# Tuning a two-helix minibinder against a bacterial haloacid dehalogenase

Target haloacid dehalogenase: MIAQMNIKLVFYDFDGVMTDNKAYLSENGDESVKINRSDGLGVSLISNLGIKQIILSTEKNRIVKKRANKLKIGCFSNLKDKASKAKEITKKLKIDLEDCCFIGNDLNDLEVMKLVGMAICPADAAKEIKQISNLILKSSGGEGVIREFFDHINKK

Starting binder: MFFLSERFGELTKVAMEKFERRLKRFRAKRENGKMTDKEFERAMRIFERFFEQYKKNLRELREEQ

Here is the predicted structure of the unmutated complex.
Amino acid sequence: MIAQMNIKLVFYDFDGVMTDNKAYLSENGDESVKINRSDGLGVSLISNLGIKQIILSTEKNRIVKKRANKLKIGCFSNLKDKASKAKEITKKLKIDLEDCCFIGNDLNDLEVMKLVGMAICPADAAKEIKQISNLILKSSGGEGVIREFFDHINKK
Amino acid sequence: MFFLSERFGELTKVAMEKFERRLKRFRAKRENGKMTDKEFERAMRIFERFFEQYKKNLRELREEQ
């Protein structure tokens, strides 16, 4: 099977990509977010193509890791520098950054999106993020971004 | 506005250079036997579709300036 644009690894931001970048905050400080179930299928379909998938997030809370566990993909949370982490991961996995994608939505993704071979964003991403993106998805964050991305890379 | 125009050129140049490098990588892989002609043709069809969409996106983003 031909590799889809020769992609070997996809990095995802969490908030604003797998979520709509909104959260419920209770009086006791607990947070919850809304995830999209179709992205579960999207992640599974991309995995079946032999593509590695990893979430990179600046968030400290456990929500990101819980979602990553359910999706059965890698996760690095509480990051200060996503670009440095991406370089570290790709070196360890012996994957060229040119064979990586990053799906991100806001300015804290800009440096890592410059670094990877293909930058992708949801429809509601920040203007600068749209400008650096090789692909702007029709879905907004939380609306099945990953499910849509699969369709783009698996078209015949 | 001036700042946005200058940054716009820098960011879209990065995106364009990635398309150029990917094309060169596909050609090199075909030449080195790491990609068959059939695999190359499929990769090029997907690449061309992405690039056509990118050109459309670029026009829309310029009009928003």

The binder's first helix ran past target Glu128, Gln131 and Ile132 toward an acidic loop carrying Asp96, Glu98 and Asp99. Its second helix met a largely hydrophobic patch formed by target Met5, Met118, Leu135 and His152.

Every structure and outcome here was computed, not measured. Each step was built on the best design so far, called the parent sequence. Swaps always refer to the binder, and the residues they contact belong to the target.

## 1. T12I and K18T

Binder Thr12 rested on target Gln131, while Lys18 hydrogen-bonded to the backbone of Met113, Lys114 and Val116. Swapping in T12I and K18T left a much weaker predicted binder, with no reliable placement on the target. Threonine is short and uncharged, so losing lysine's grip on those backbone carbonyls was a plausible cause, though T12I may have contributed.

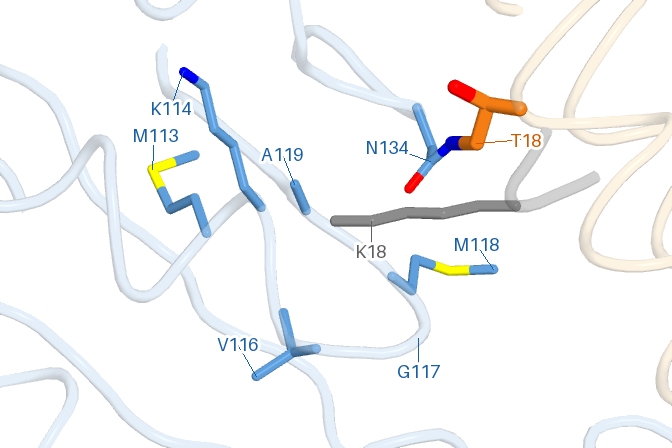
K18T near target Met113, Lys114 and Val116, with the old side chain gray, the new one orange and target residues blue. In every panel, a dashed line is a polar contact in that particular model; the text counts only contacts that most of the models share.

## 2. R21V, R25Y, F26Q and K29H

Binder Arg21 formed a salt bridge with target Glu98, as Arg25 did with Asp96 and Asp99. Phe26 lay against Met5, and Lys29 hydrogen-bonded to Asn6. After these swaps, the binder showed a large loss in predicted affinity.

Val21 only grazed Glu98. Tyr25 hydrogen-bonded to both aspartates, Gln26 to the Met5 backbone and His29 to Asn6. These neutral bonds probably could not replace charge pairing with the acidic loop.

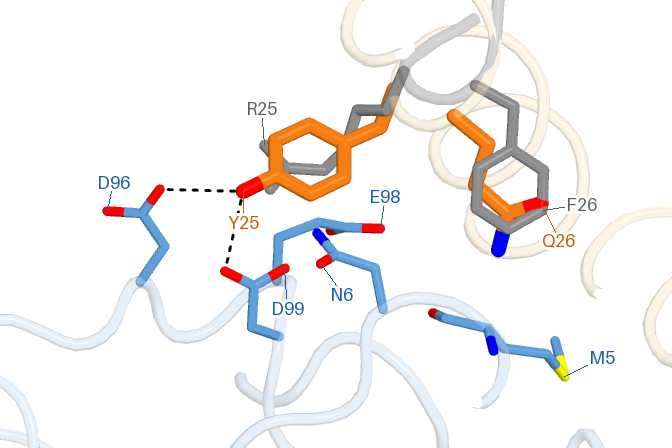
R25Y and F26Q near target Met5, Asp96, Glu98 and Asp99.

## 3. V14I and R22M

Binder Val14 touched target Ile132. Arg22 lay on Met5 and Met118 and hydrogen-bonded to the backbone of Met5 and Glu98. The pair made for a better predicted binder, which became the parent sequence.

Ile14 reached Lys114 as well as Ile132, and Met22 settled against Met118 and Asn134. Better nonpolar packing may have outweighed the lost hydrogen bonds, but neither swap was tested alone.

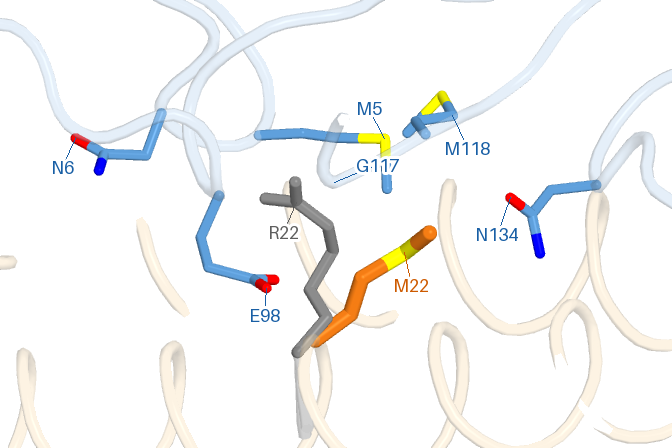
R22M near target Met5, Glu98, Met118 and Asn134.

## 4. R25K, F26L, F50L and N57D

Binder Arg25 paired with target Asp96 and Asp99, Phe26 touched Met5, Phe50 covered the hydrophobic patch, and Asn57 met Ile136. Swapping in all four left predicted binding about equally good, and the parent sequence stayed.

Lys25 kept the Asp99 bridge, Leu26 moved to Gln4, Leu50 held Met118 and Leu135, and Asp57 remained on Ile136. Preserving the charge at 25 and the hydrophobicity at 26 and 50 apparently sufficed.

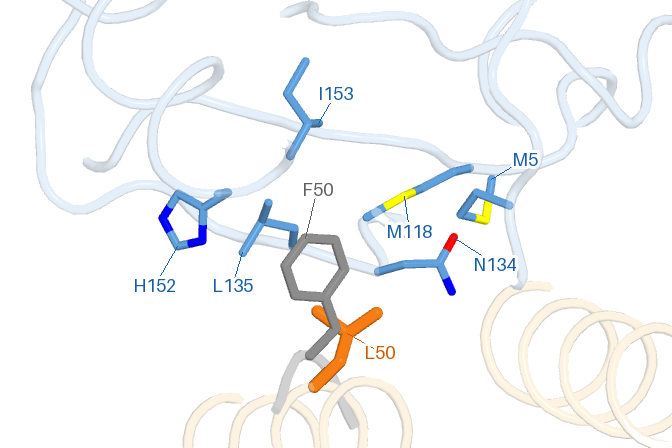
F50L near target Met5, Met118, Leu135 and His152.

## 5. F19K and R42K

Binder Phe19 leaned on target Asn134, while Arg42 only brushed the target's chain ends. After F19K and R42K, modelled affinity fell sharply.

Lys42 hydrogen-bonded to Gln4, but Lys19 found no lasting partner, and binder Met22 lost both Met118 and Asn134. Removing the ring was the likelier culprit, since it may have supported the packing around it.

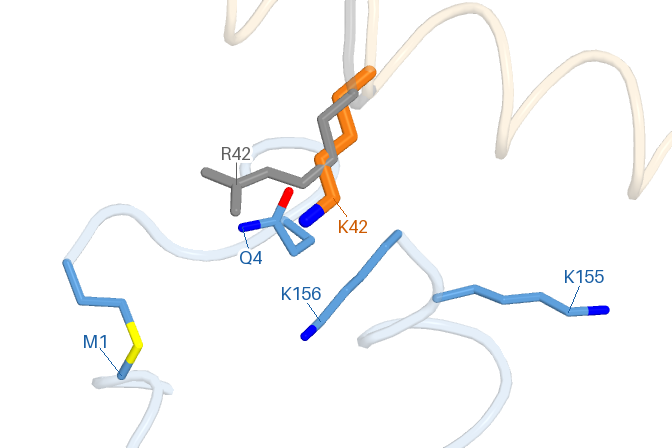
R42K near target Met1, Gln4, Lys155 and Lys156.

## 6. K18I, I46W, Y54N and E64D

Binder Lys18 made its backbone hydrogen bonds, and Ile46 touched target Met5. Tyr54 skimmed Ser133 and Asn134, and Glu64 skimmed Lys127. This set made for a far worse predicted binder, without a dependable docked structure. As in step 1, position 18 had lost its amine, although tryptophan crowding at 46 or the lost ring at 54 could also have mattered.

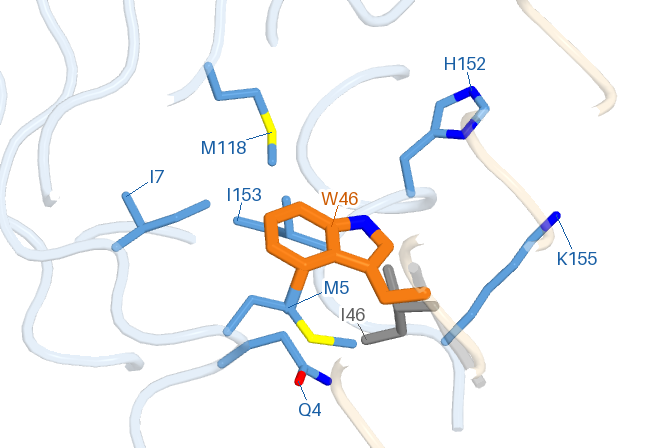
I46W near target Met5, Met118, His152 and Ile153.

## 7. G9N and R42F

Binder Gly9 had no consistent target contact, and Arg42 grazed the chain ends. Swapping in G9N and R42F left expected binding about the same, so neither was kept. Asn9 stayed out of the interface, while Phe42 lay against Gln4, Asn154, Lys155 and Lys156. Contact with these probably mobile ends seemed to be worth little.

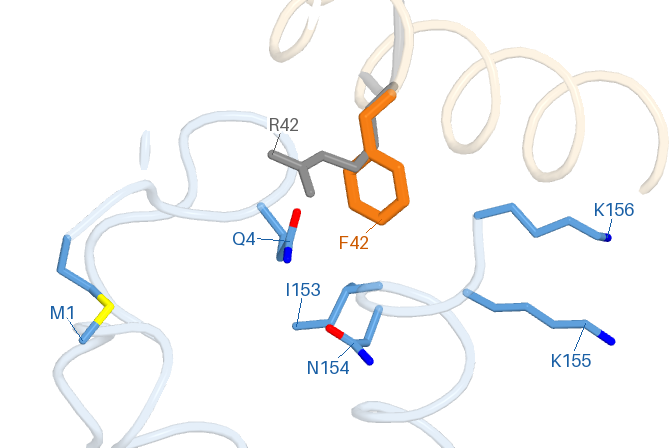
R42F near target Gln4, Asn154, Lys155 and Lys156.

## 8. A15E, E39D, F50Q and Q65M

Binder Ala15 sat against target Ile132, with a backbone hydrogen bond to Asn134. Glu39 touched Ile2, Phe50 covered the hydrophobic patch, and Gln65 brushed Lys127 and Gln131. After these swaps, predicted affinity dropped steeply and the binding position became uncertain. A charged group in alanine's small space and a polar amide on the hydrophobic patch were both reasonable suspects.

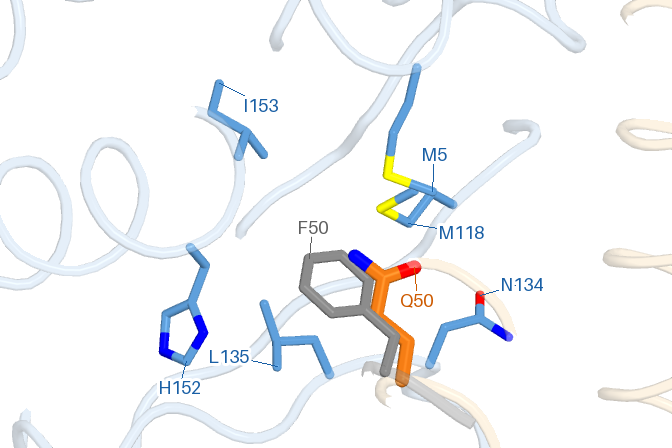
F50Q, overlaid on the parent sequence's pose, near target Met5, Met118, Leu135 and His152.

## 9. A15M, K29R, A43V and N57L

Binder Ala15 adjoined target Ile132 and Asn134, Lys29 touched Asn6, Ala43 grazed Met5, and Asn57 met Ile136. The combination made for a much worse binder in the prediction.

Met15 contacted Ile132, Ser133 and Asn134, Arg29 and Val43 engaged Gln4, and Leu57 stayed on Ile136. The binder shifted, and its Phe19 and Met22 both lost Asn134. Extra bulk at 15 may have levered the helix out of place.

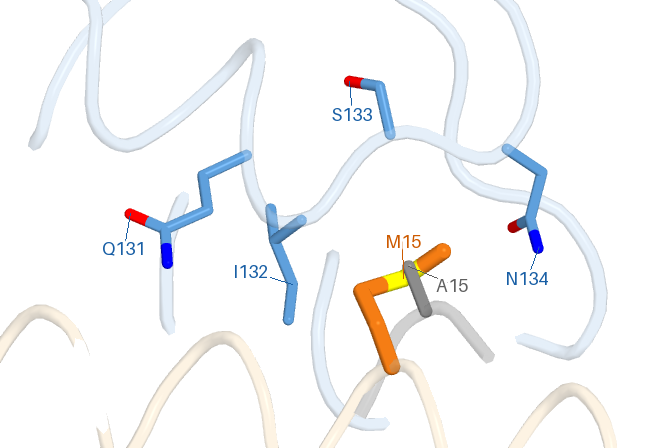
A15M near target Ile132, Ser133 and Asn134.

## 10. I14V, A15K, R42Y and L61F

Binder Ile14 touched target Lys114 and Ile132, Ala15 sat by Ile132 and Asn134, Arg42 skimmed the chain ends, and Leu61 rested on Lys130 and Gln131. Swapping in these four left a far weaker predicted binder that could not be placed with confidence. Valine at 14 had docked in the starting design and a ring at 42 had been tolerated, so suspicion fell on A15K, with L61F not excluded.

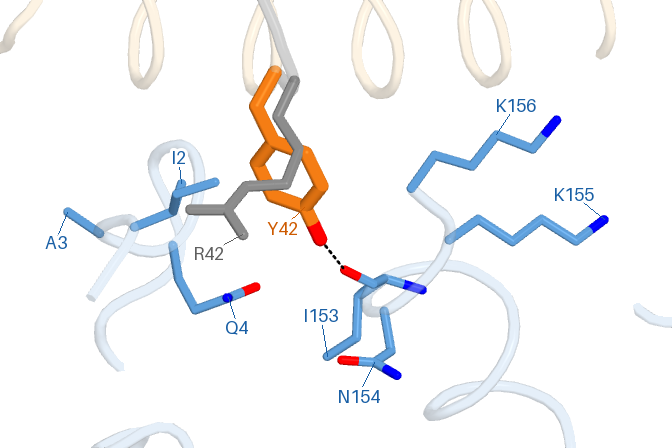
R42Y near target Gln4, Asn154, Lys155 and Lys156.

## 11. R42F and I46V

Binder Arg42 lay loosely by the target's chain ends, and Ile46 touched Met5. After R42F and I46V, computed affinity was level with the parent sequence, which was retained. Phe42 repeated its step 7 contacts and Val46 still reached Met5, suggesting that isoleucine's extra carbon was dispensable.

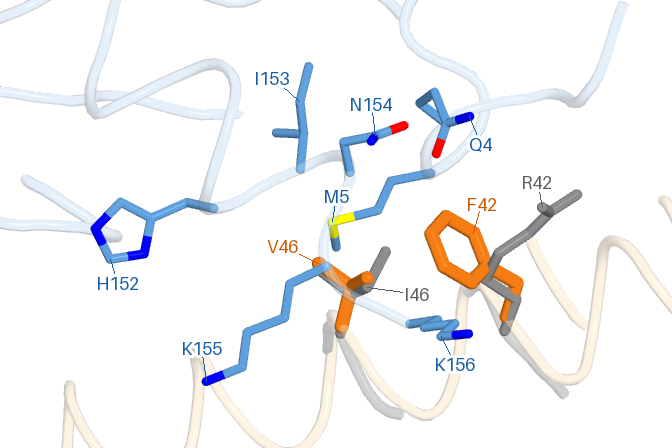
R42F and I46V near target Gln4, Met5, Asn154 and Lys155.

## 12. R25K, K29L, F50L and Y54W

Binder Arg25 bridged to target Asp96 and Asp99, Lys29 touched Asn6, Phe50 covered the hydrophobic patch, and Tyr54 grazed Ser133 and Asn134. These swaps made for a better predicted binder, and all four entered the parent sequence.

Lys25 paired with Asp99, Leu29 lay on Asn6, Leu50 contacted Met5 and Leu135, and Trp54 pressed against Asn134. R25K and F50L had brought no net gain in step 4, which pointed toward the larger ring at 54 or the leucine at 29, without isolating either.

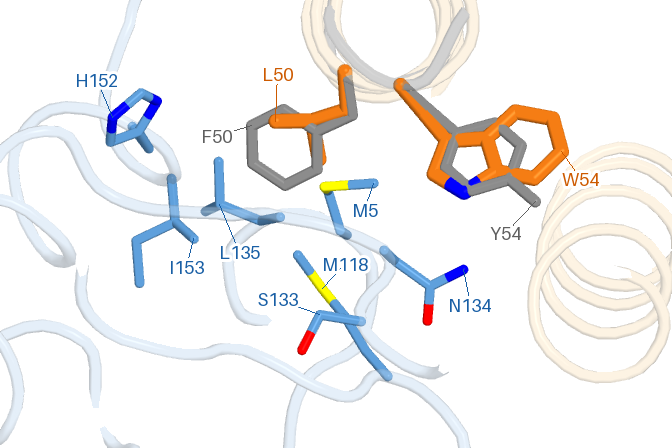
F50L and Y54W near target Met5, Asn134 and Leu135.

## 13. E6P and I46V

Binder Glu6 had no stable target partner, while Ile46 now touched Met5 and Ile153. Swapping in E6P and I46V left a roughly equal predicted binder, and the parent sequence stood. Val46 kept Met5 but lost Ile153. Pro6 stayed clear of the target, and was perhaps tolerated because proline disrupts little near the start of a helix.

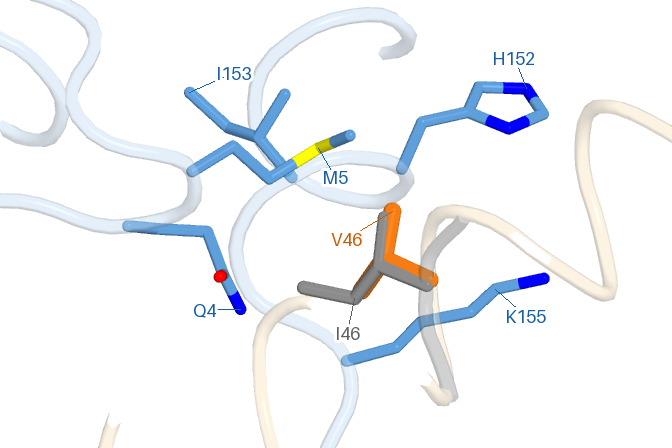
I46V near target Met5 and Ile153.

## 14. F26L and K34E

Binder Phe26 rested on target Met5, and Lys34, in a loop, had no regular contact. After these swaps, predicted affinity was essentially unchanged, and they were dropped. Leu26 held Met5 and Glu34 just brushed Ile2, so position 26 apparently did not need to be aromatic.

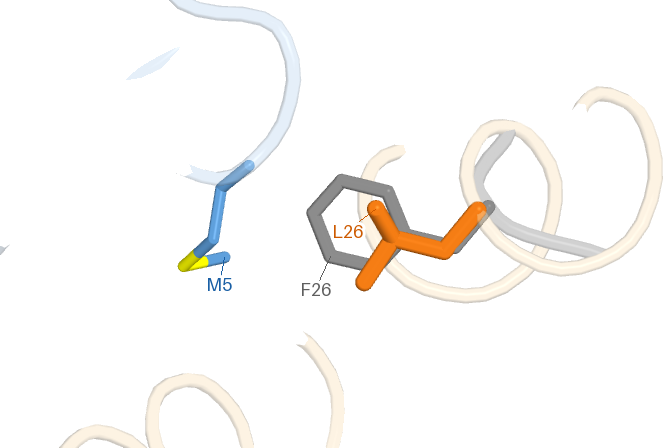
F26L beside target Met5.

## 15. R42F and R45G

Binder Arg42 now hydrogen-bonded to target Asn154 and the Lys155 backbone, and Arg45 to the Lys156 backbone. The pair made for an unchanged binder in the prediction and was not carried forward. Phe42 lay along all three residues, while Gly45 scarcely reached Lys156. Those hydrogen bonds seemed expendable, though new backbone bonds from binder Arg49 to His152 and Lys155 may have compensated.

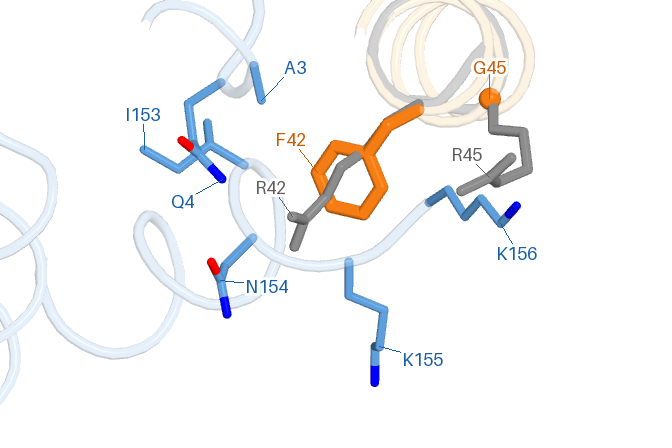
R42F and R45G near target Asn154, Lys155 and Lys156.

## 16. L11N and R45N

Binder Leu11 lay across target Glu128, Gln131 and Ile132, and Arg45 bonded to the Lys156 backbone. Swapping in L11N and R45N left predicted binding about as strong, so the parent sequence remained. Asn45 lost steady contact, while Asn11 kept Gln131 and Ile132 and added a hydrogen bond to Gln131. That bond may have offset the reduced packing.

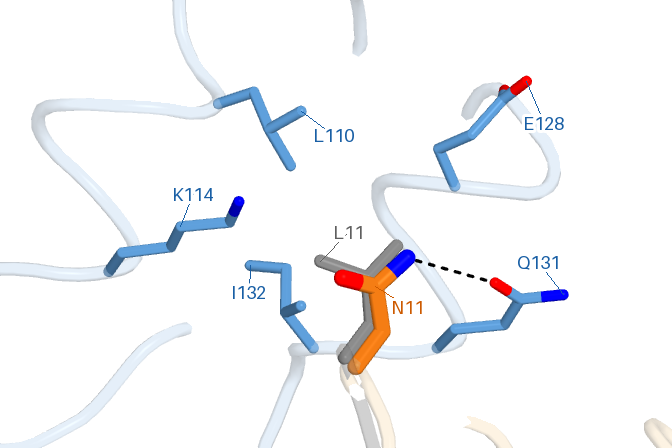
L11N near target Glu128, Gln131 and Ile132.

## What this target wants from a binder

The best design came from step 12. It carried V14I, R22M, R25K, K29L, F50L and Y54W, had a confidently modelled interface, and was predicted to bind better than the start.

Final binder: MFFLSERFGELTKIAMEKFERMLKKFRALRENGKMTDKEFERAMRIFERLFEQWKKNLRELREEQ

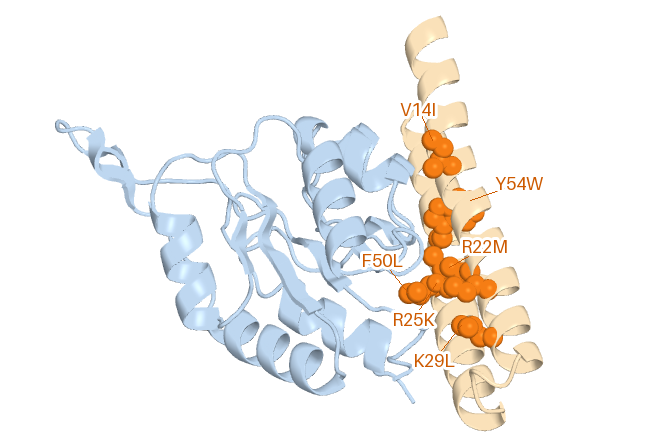
The final complex, with the target pale blue, the binder pale orange and side chains changed from the start as orange spheres.

On the binder's first helix, the predictions favored a small residue at 15 beside target Asn134, lysine at 18 for the backbone of Met113, Lys114 and Val116, and positive charges at 21 and 25 facing Glu98 and Asp99. They also favored nonpolar packing, with binder Ile14 on target Ile132, Met22 on Met118, and Phe19 and Trp54 against Asn134.

Around target Met5 and Leu135, hydrophobic character seemed to count for more than exact shape: leucine or phenylalanine served at binder positions 26 and 50, and isoleucine or valine at 46. Reworking positions 42 and 45, by the target's tail, brought no predicted gain.

The predictions argued against enlarging binder Ala15, replacing Lys18, putting polar residues at 19 or 50, and neutralizing 21 and 25 together. Each of these came bundled with other swaps, so the repeated patterns at 15 and 18 were the strongest warnings.